Nanobody substitutions at the interface with an actinomycete TrkA domain protein

The starting design is a 121-residue nanobody (VHH) that lays its CDR2 and CDR3 loops across the strands and adjoining loops of a TrkA domain protein from Actinomycetes. All structures and binding effects here come from computed models of the complex, not from measurements.

Target sequence: MDITRTTVPGTGTVHHCVTRGGQRFGVLVDDADRRRLLVYDPADLDVPLQCITMEHDEADQVAEILHSRPIPDRLAALERRFAEIVGEAP

Starting nanobody: QVQLVETGGGLVQPGGSLRLSCTASGFTFEKYNMNWVRQAPGKGLEWLSSILVVIDEITYADSVKGRFTISRDNAKNTLYLQMNSLQPDDTAVYFCARESSVLLGSEFKYWGQGTQVTVSS

In silico complex, binder last:
């Protein structure tokens, strides 16, 4: 997936995503810690159709749905990452 | 042929007000985000305010929030900036700008010639 990140002044950072199938969507991470999903018209890829605003906890729920790994595997990954940060500290 | 033309600049005393206009042509005005940017003498560009169509929001830089108001009239293809409580450090050339596409966060590609605002006693 092709991902480009740009700053939107006064708002936050937008991630423009293009799938291998050529579909476009955006994820805006705004300064108020909200997540907004930008849906574009497939007939005109530059025309915005809709913005879906999610609070931080709602975005976490979507992220959980998108994850395929069980919670134990994700916990183990976090434990490895923590050990890397603490164990590698000079 | 995208064209943007700013008007309404001038000399004003501190505490005064001005209203800038930006007349647009050559594109479907209501589809695009519109922006105000200024450049003070010897300084870089400073983003001031945007109307963001796809997220239905108006945003302001902290330096102008509460003093400046952006608006648009789609029937007249005109963007406005109402500037109140002007101070000497608001002295700059003011530009309206359109992004390269309707995609949120695309580059500011089309600019007007700018209009000079000078705030001095």
């Amino acid at each position: 997936m092709d991902i480009t990140r740009t700053t939107v002044p006064g708002t936050g950072t937008v991630h423009h995503c293009v799938t291998r199938g050529g579909q476009r969507f955006g994820v805006l991470v705004d300064d108020a810690d909200r997540r907004r999903l930008l849906v574009y018209d497939p007939a005109d890829l530059d025309v915005p159709l809709q913005c879906i605003t999610m609070e931080h906890d709602e975005a976490d729920q979507v992220a959980e749905i998108l994850h395929s790994r069980p919670i134990p595997d994700r916990l183990a990954a976090l434990e490895r990452r923590f050990a890397e940060i603490v164990g590698e500290a000079p | 042929q995208v064209q943007l033309v700013e008007t309404g600049g001038g000399l004003v005393q501190p505490g005064g007000s001005l209203r800038l206009s930006c007349t647009a042509s050559g594109f479907t005005f209501e589809k695009y985000n519109m922006n105000w940017v200024r450049q003070a003498p010897g300084k870089g560009l400073e983003w001031l305010s945007s109307i963001l169509v796809v997220i239905d929001e108006i945003t302001y830089a902290d330096s102008v929030k509460g003093r400046f108001t952006i608006s648009r009239d789609n029937a007249k293809n005109t963007l406005y900036l109402q500037m109140n409580s002007l101070q000497p450090d608001d002295t700059a050339v003011y530009f309206c700008a359109r992004e390269s596409s309707v995609l949120l966060g695309s580059e500011f590609k089309y600019w007007g010639q700018g209009t000079q605002v000078t705030v001095s006693s």

Residues are numbered sequentially along each chain, not by an antibody scheme. In the binder's CDR2, V54 rests against target P48, I55 lies on L28, R36 and C51, and E57 forms salt bridges with R34 and R36. Binder T59 touches target G10, and framework W47 covers P9 and G10. From CDR3, V102 meets target D46 and V47, L103 meets H16, R24 and Y40, and L104 meets V8 and L38. The backbones of binder L104 and G105 hydrogen-bond to target H16 and T6, respectively. Each variant is made from and compared with the reference, the best design up to that point.

The first variant changes T to N at position 59, beside target G10, and V to L at position 102, beside target D46 and V47. Predicted binding is improved, and both substitutions enter the reference. N59 keeps the G10 contact and adds a hydrogen bond to target T11, while L102 lies against target L45. Binder G105 loses its bond to T6. The amide's new bond and the leucine's nonpolar partner are both plausible sources of the gain.

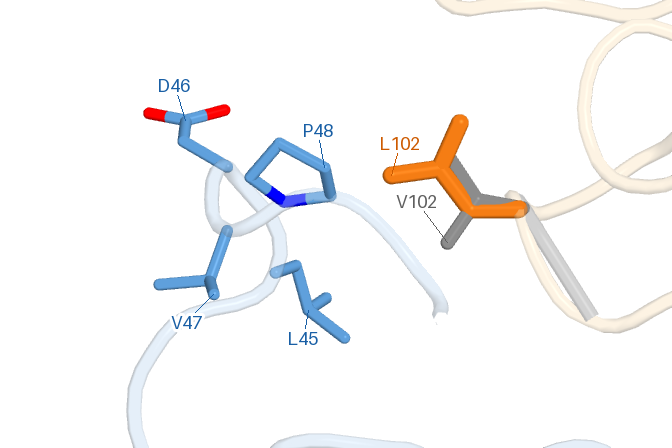
V to L at position 102 near target L45, D46, V47 and P48, with the old side chain gray, the new one orange and target residues blue. Only one of the repeated predictions is pictured each time, with dashes for its possible hydrogen bonds; the text goes by what most predictions agree on, which may be fewer bonds.

Next come L to N at position 52, which touches target T11, and L to I at position 104, which touches target V8 and L38 and bonds through its backbone to H16. The pair is predicted to destabilize the complex and is dropped. The binder cannot be placed reliably, so its new contacts are unknown. Either lost nonpolar surface at 52 or branching near the backbone at 104 could be responsible.

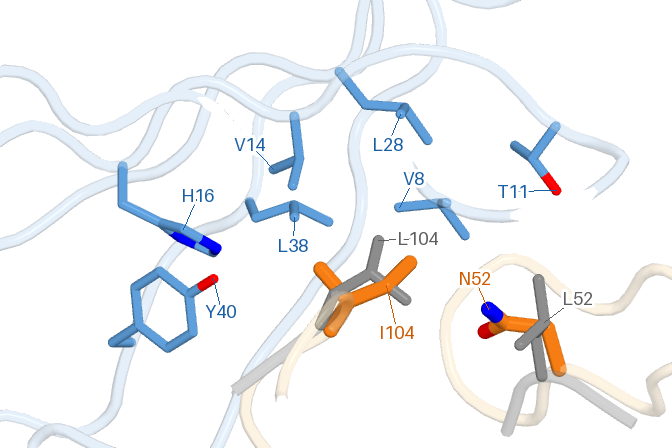
L to I at position 104 and L to N at position 52, with target V8, T11, H16 and L38.

Another variant combines V to I at position 54, I to T at position 55, E to I at position 57 and L to I at position 104. In the reference, V54 touches target L49, I55 covers L28, R36 and C51, E57 pairs with R34 and R36, and L104 sits on V8 and L38. The result is a predicted loss, and the reference stays. No dependable arrangement emerges, but isoleucine cannot replace glutamate's salt bridges, which is one likely cost.

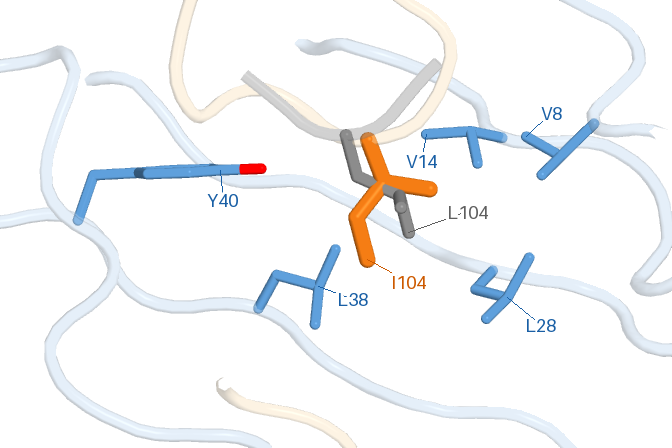
L to I at position 104, with target V8, V14, L28, L38 and Y40.

K to I at position 31 and V to Y at position 54 are tried with L to Y at position 103 and L to G at position 104. The old K31 grazes target D46, V54 touches L49, L103 meets H16 and Y40, and L104 meets V8 and L38. Predicted binding is greatly reduced, so none is kept. The binding geometry is uncertain. Glycine removes a nonpolar side chain and loosens the loop, and the tyrosines may crowd their sites.

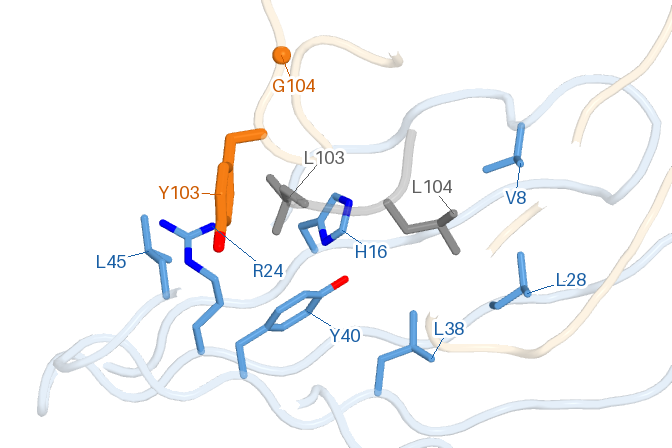
L to Y at position 103 and L to G at position 104, laid onto the earlier pose near target V8, H16, L38 and Y40.

Within CDR3, L to W at position 102 alters the contact with target L45, and L to M at position 104 alters those with V8 and L38. Together they are expected to hurt, and both leucines stay. The models do not settle on a position for the binder. Since both replacements are hydrophobic, shape may matter here as well as nonpolar character.

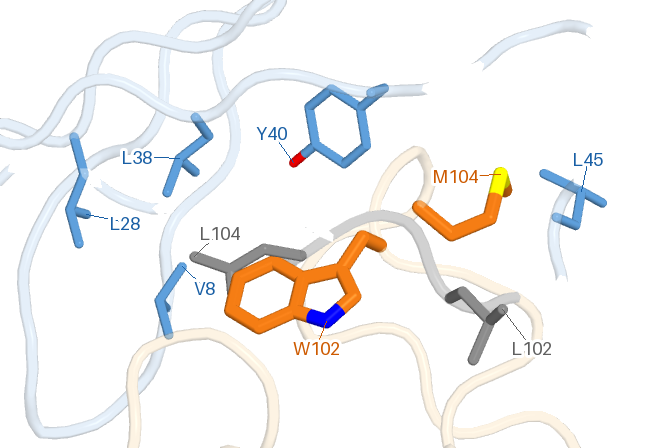
L to W at position 102 and L to M at position 104, overlaid on the earlier pose with target V8, L38, Y40 and L45.

The next variant makes V to L at position 54, next to target L49, and G to A at position 105, which skims target T6, T7 and V8. Predicted binding is reduced and the reference holds. There is no trustworthy structure to explain this, though both substitutions add bulk where room may be limited.

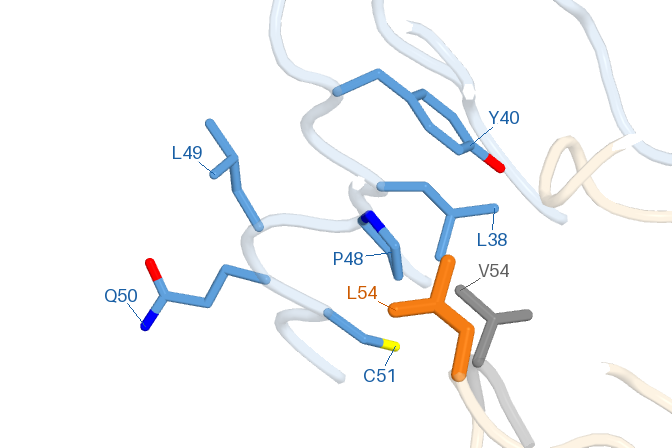
V to L at position 54, with target P48, L49, Q50 and C51.

L to N at position 104 is then made alone, replacing the side chain that lies on target V8 and L38. It is predicted to destabilize the complex and is not retained. The new contacts cannot be assigned. In the reference's present pose this residue faces a nonpolar patch, where an amide would probably give up water without finding hydrogen-bond partners.

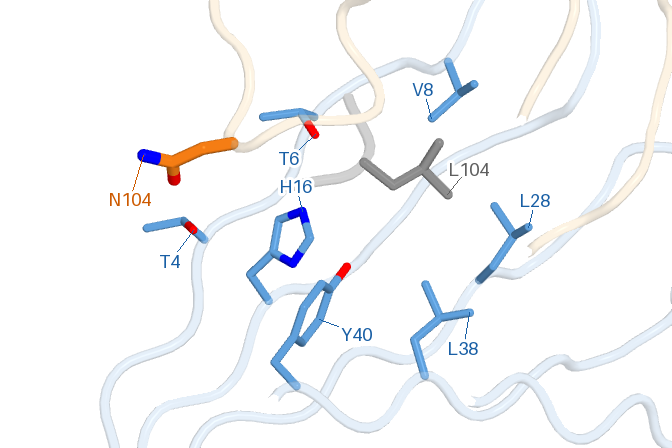
L to N at position 104, laid onto the earlier pose beside target T6, V8, H16 and L38.

A further variant has N to T at position 59, S to E at position 100, L to S at position 102 and L to I at position 104. Beforehand, N59 bonds to target T11, S100 has no lasting partner, L102 touches L45, and L104 touches V8 and L38. The set brings a predicted loss and is discarded. Its placement is unreliable, but giving up the T11 bond and the L45 contact could contribute. Isoleucine at 104 again appears only in company, so its own effect is unknown.

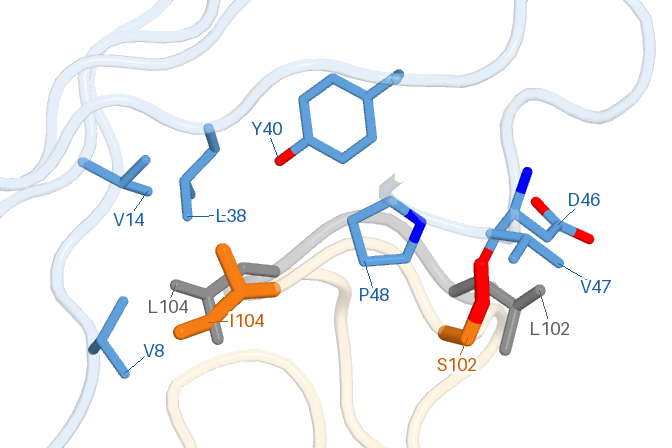
L to I at position 104 and L to S at position 102, with target V8, L38, D46 and V47.

K to R at position 31 is combined with E to S at position 99, S to Y at position 101 and F to Y at position 108. K31 only brushes target D46, and the other three make no consistent target contact. Predicted binding is improved, and all four are carried forward.

The binder shifts on the target. Y101 lies against target V14, L38, Y40 and P48 and makes a backbone hydrogen bond to H16, taking over part of the role of binder L104. R31 forms a salt bridge with target D41 and touches V47, S99 grazes D46, and Y108 has no steady partner. Binder Y32 gains a hydrogen bond to target D44 and contacts with D46 and V47, while L103 leaves H16 and Y40 and E57 loses its close packing against R36. The tyrosine at 101 is an appealing explanation, but its effect cannot be separated from the rest.

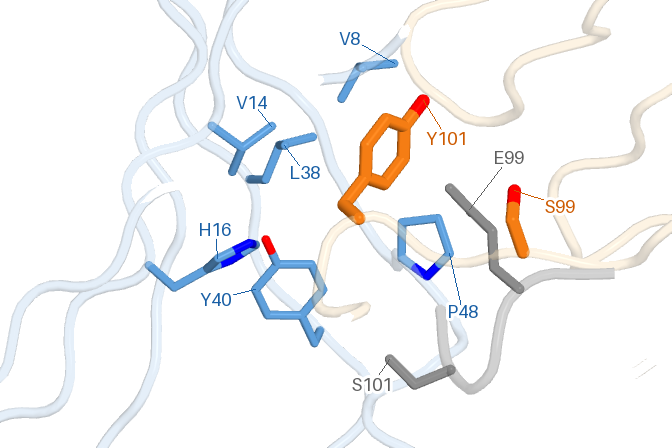
S to Y at position 101 and E to S at position 99, with the old binder laid onto the new pose near target V14, H16, L38, Y40 and P48.

On this reference, L to N at position 104 is made alone again, with the leucine now only skimming target T6. The substitution is predicted to stabilize the complex and is kept. N104 sits against T6 and hydrogen-bonds to the backbone of target T7. The shift has apparently moved this position from a nonpolar patch to polar groups on a strand, which would explain why the same substitution has opposite effects in the two settings.

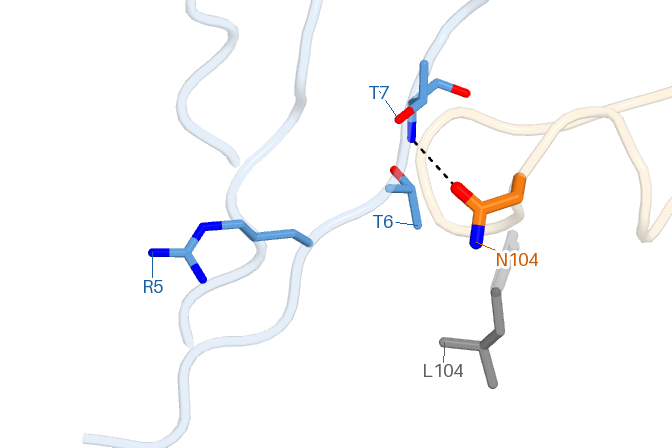
L to N at position 104, with the old binder laid onto the new pose beside target R5, T6 and T7.

R to Y at position 98 replaces a residue that forms a salt bridge with target D46. A large predicted loss follows, and arginine stays. Y98 finds no regular partner, and the contacts of binder Y32 with target D44 and of V54 with L49 diminish. Binder K109 pairs with D46 instead and G105 bonds to the T7 backbone, but these do not compensate. This single substitution suggests that the R98 salt bridge helps to seat the binder.

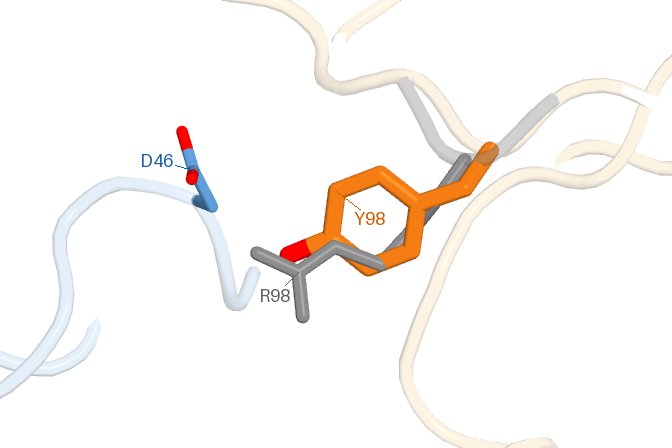
R to Y at position 98, with target D46.

The next pair is Y to N at position 101 and L to Y at position 102. Y101 covers target V14, L38, Y40 and P48 and has backbone bonds to T6 and H16, while L102 touches H16, Y40 and L45. Predicted binding is essentially unchanged, so the reference is retained. N101 keeps the H16 bond and Y40 contact and adds hydrogen bonds to the backbone of target L45 and D46, and Y102 still meets H16 and L45. New polar bonds may offset the lost ring, possibly with help from the larger residue at 102.

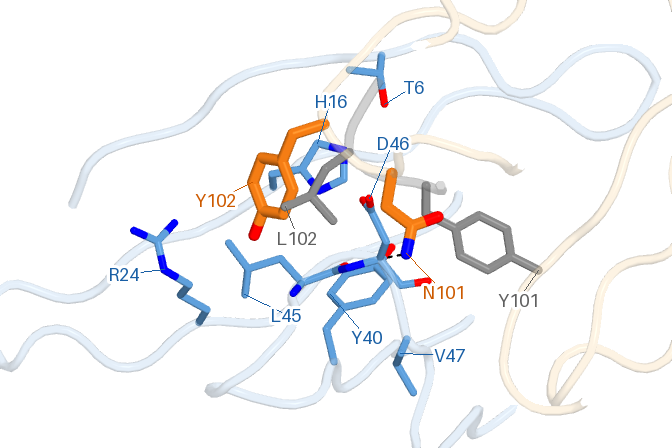
Y to N at position 101 and L to Y at position 102, with target H16, Y40, L45 and D46.

Y to R at position 32 and N to F at position 59 come with Y to W at position 101 and L to T at position 103. In the reference, Y32 lies along target D44, D46 and V47, N59 bonds to T11, Y101 occupies the patch around L38, and L103 grazes T6 and T7. The combination is expected to hurt considerably and is set aside. R32 forms salt bridges with D44 and D46 but lacks the ring's packing, and F59 touches T11 without bonding to it. W101 gains V8 but loses Y40, and T103 remains peripheral. Binder V53, V54 and I55 also lose target P48, L49 and L28, respectively, so the cost may be spread across the interface.

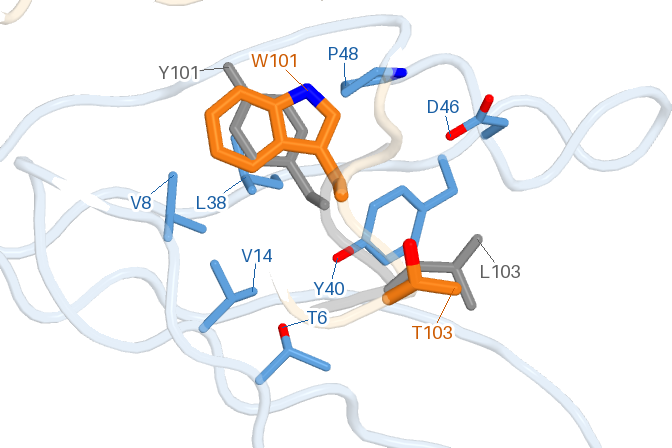
Y to W at position 101 and L to T at position 103, with target T6, V8, V14, L38 and Y40.

In CDR1, R to Y at position 31 is paired with Y to R at position 32. R31 at this stage touches target V47, and Y32 bonds to D44 while lying against D44, D46 and V47. Predicted binding is sharply reduced, and neither is adopted. Y31 makes no stable contact and R32 holds only a salt bridge to D44. Contacts with target P48, L49 and Y40 are also lost elsewhere in the binder. Matching this acidic loop's charge seems a poor substitute for fitting its shape.

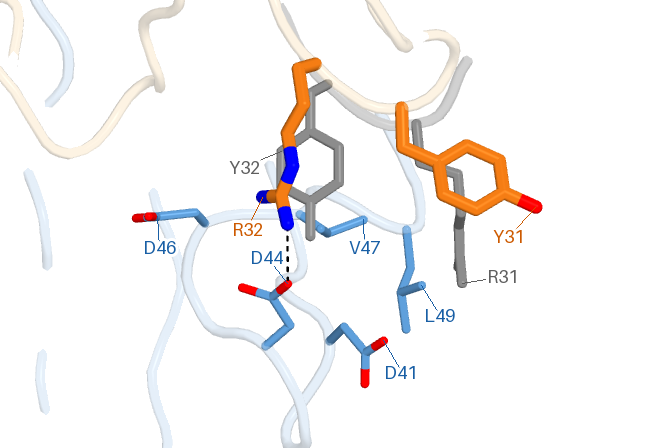
Y to R at position 32 and R to Y at position 31, with target D41, D44, D46 and V47.

Another variant carries V to Y at position 53, S to N at position 100, L to M at position 102 and N to W at position 104. V53 touches target P48, S100 hydrogen-bonds to D46, L102 meets H16, Y40 and L45, and N104 bonds to the T7 backbone. These changes are predicted to destabilize the complex strongly, leaving the reference in place. Y53 and N100 only brush the old partners, M102 retains just H16, and W104 moves to target T4. Binder Y101 also rearranges its contacts. The lost hydrogen bonds and looser fit probably both count.

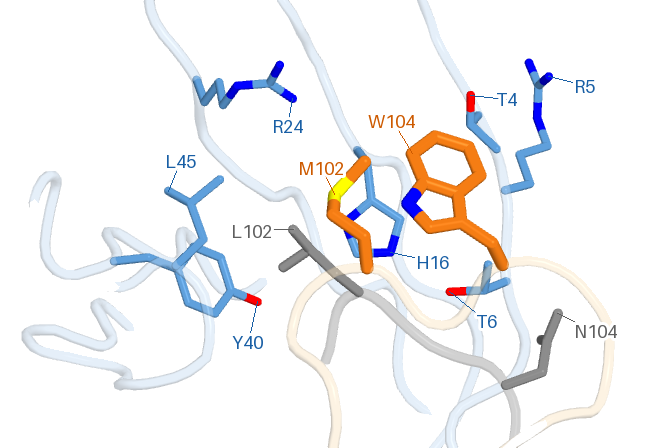
L to M at position 102 and N to W at position 104, with target T4, T6, H16, Y40 and L45.

S to E at position 100, made alone, changes the small residue that touches and hydrogen-bonds to target D46. The predicted loss is large, and serine stays. E100 puts its negative charge beside that of D46, and binder Y32, V53 and V54 lose packing against target D44, P48 and L49. Repulsion and extra length likely push the binder off this part of the target.

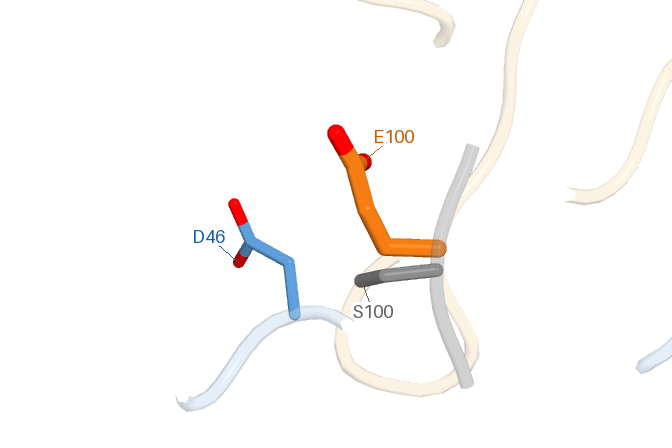
S to E at position 100, with target D46.

N to T at position 59, S to D at position 99, Y to S at position 101 and L to Y at position 103 are made together. N59 bonds to target T11 and Y101 covers V14, L38, Y40 and P48, whereas S99 and L103 lie at the fringe, near D46 and near T6 and T7. Predicted binding is much reduced, and the variant is dropped. T59 keeps only G10, S101 makes just a backbone bond to D46, D99 grazes D46, and Y103 has no steady partner. Unlike the earlier asparagine at 101, serine appears to offer little in return for the ring, although the lost T11 bond and an acid near D46 may share the blame.

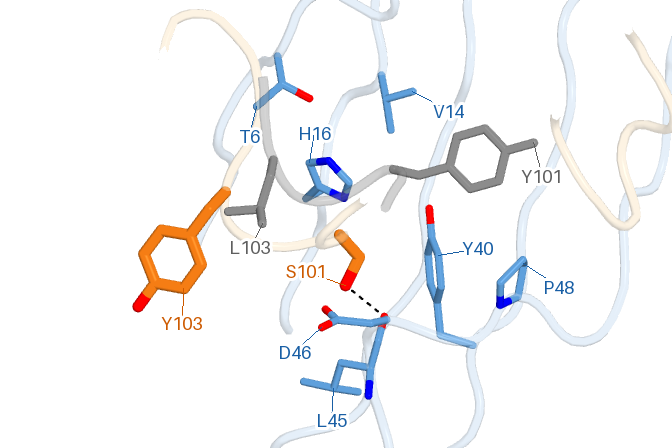
Y to S at position 101 and L to Y at position 103, with target V14, H16, Y40, D46 and P48.

The best design overall differs from the start by R31, N59, S99, Y101, L102, N104 and Y108. Its predicted binding is greatly improved over the starting design, and its modelled interface is moderately confident.

Final nanobody: QVQLVETGGGLVQPGGSLRLSCTASGFTFERYNMNWVRQAPGKGLEWLSSILVVIDEINYADSVKGRFTISRDNAKNTLYLQMNSLQPDDTAVYFCARSSYLLNGSEYKYWGQGTQVTVSS

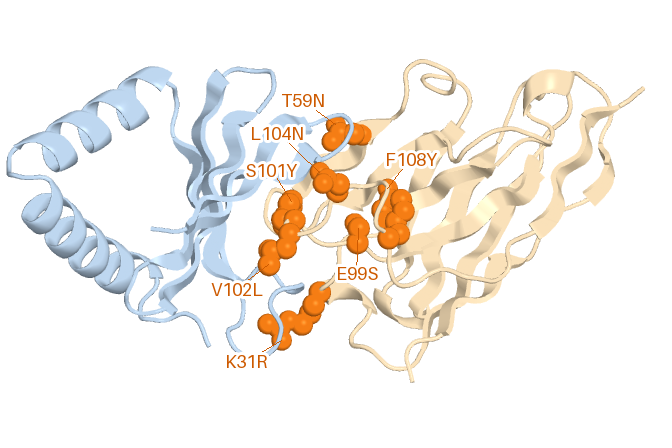
The whole final complex, with the target pale blue, the binder pale orange and side chains that differ from the start as orange spheres.

The predictions favor a binder that fits the target's acidic loop closely while covering the nonpolar face of its strands. At the loop, they favor binder R98 for a salt bridge to target D46, a small hydrogen-bonding S100 beside it, and Y32 and R31 against the stretch from D44 to V47. Positions 98 and 100 have the support of single substitutions. On the strands, binder Y101 suits target V14, L38, Y40 and P48, with L102 against H16, Y40 and L45, although N101 with Y102 does about as well. Asparagines at binder positions 59 and 104 supply hydrogen bonds to target T11 and T7, but leucine is preferred at 104 when the pose points it at V8 and L38.

The favored models also keep binder W47 over target P9 and G10, aliphatic side chains at 52 to 55, and E57 between target R34 and R36, despite nearby D30. None of these is tested alone. The predictions argue against an acid at 100, removing the arginine at 98, and combinations that trade the ring at 32 for charge or shrink 101 without replacing its contacts. After a shift in pose, a previously unfavorable substitution can be worth another try.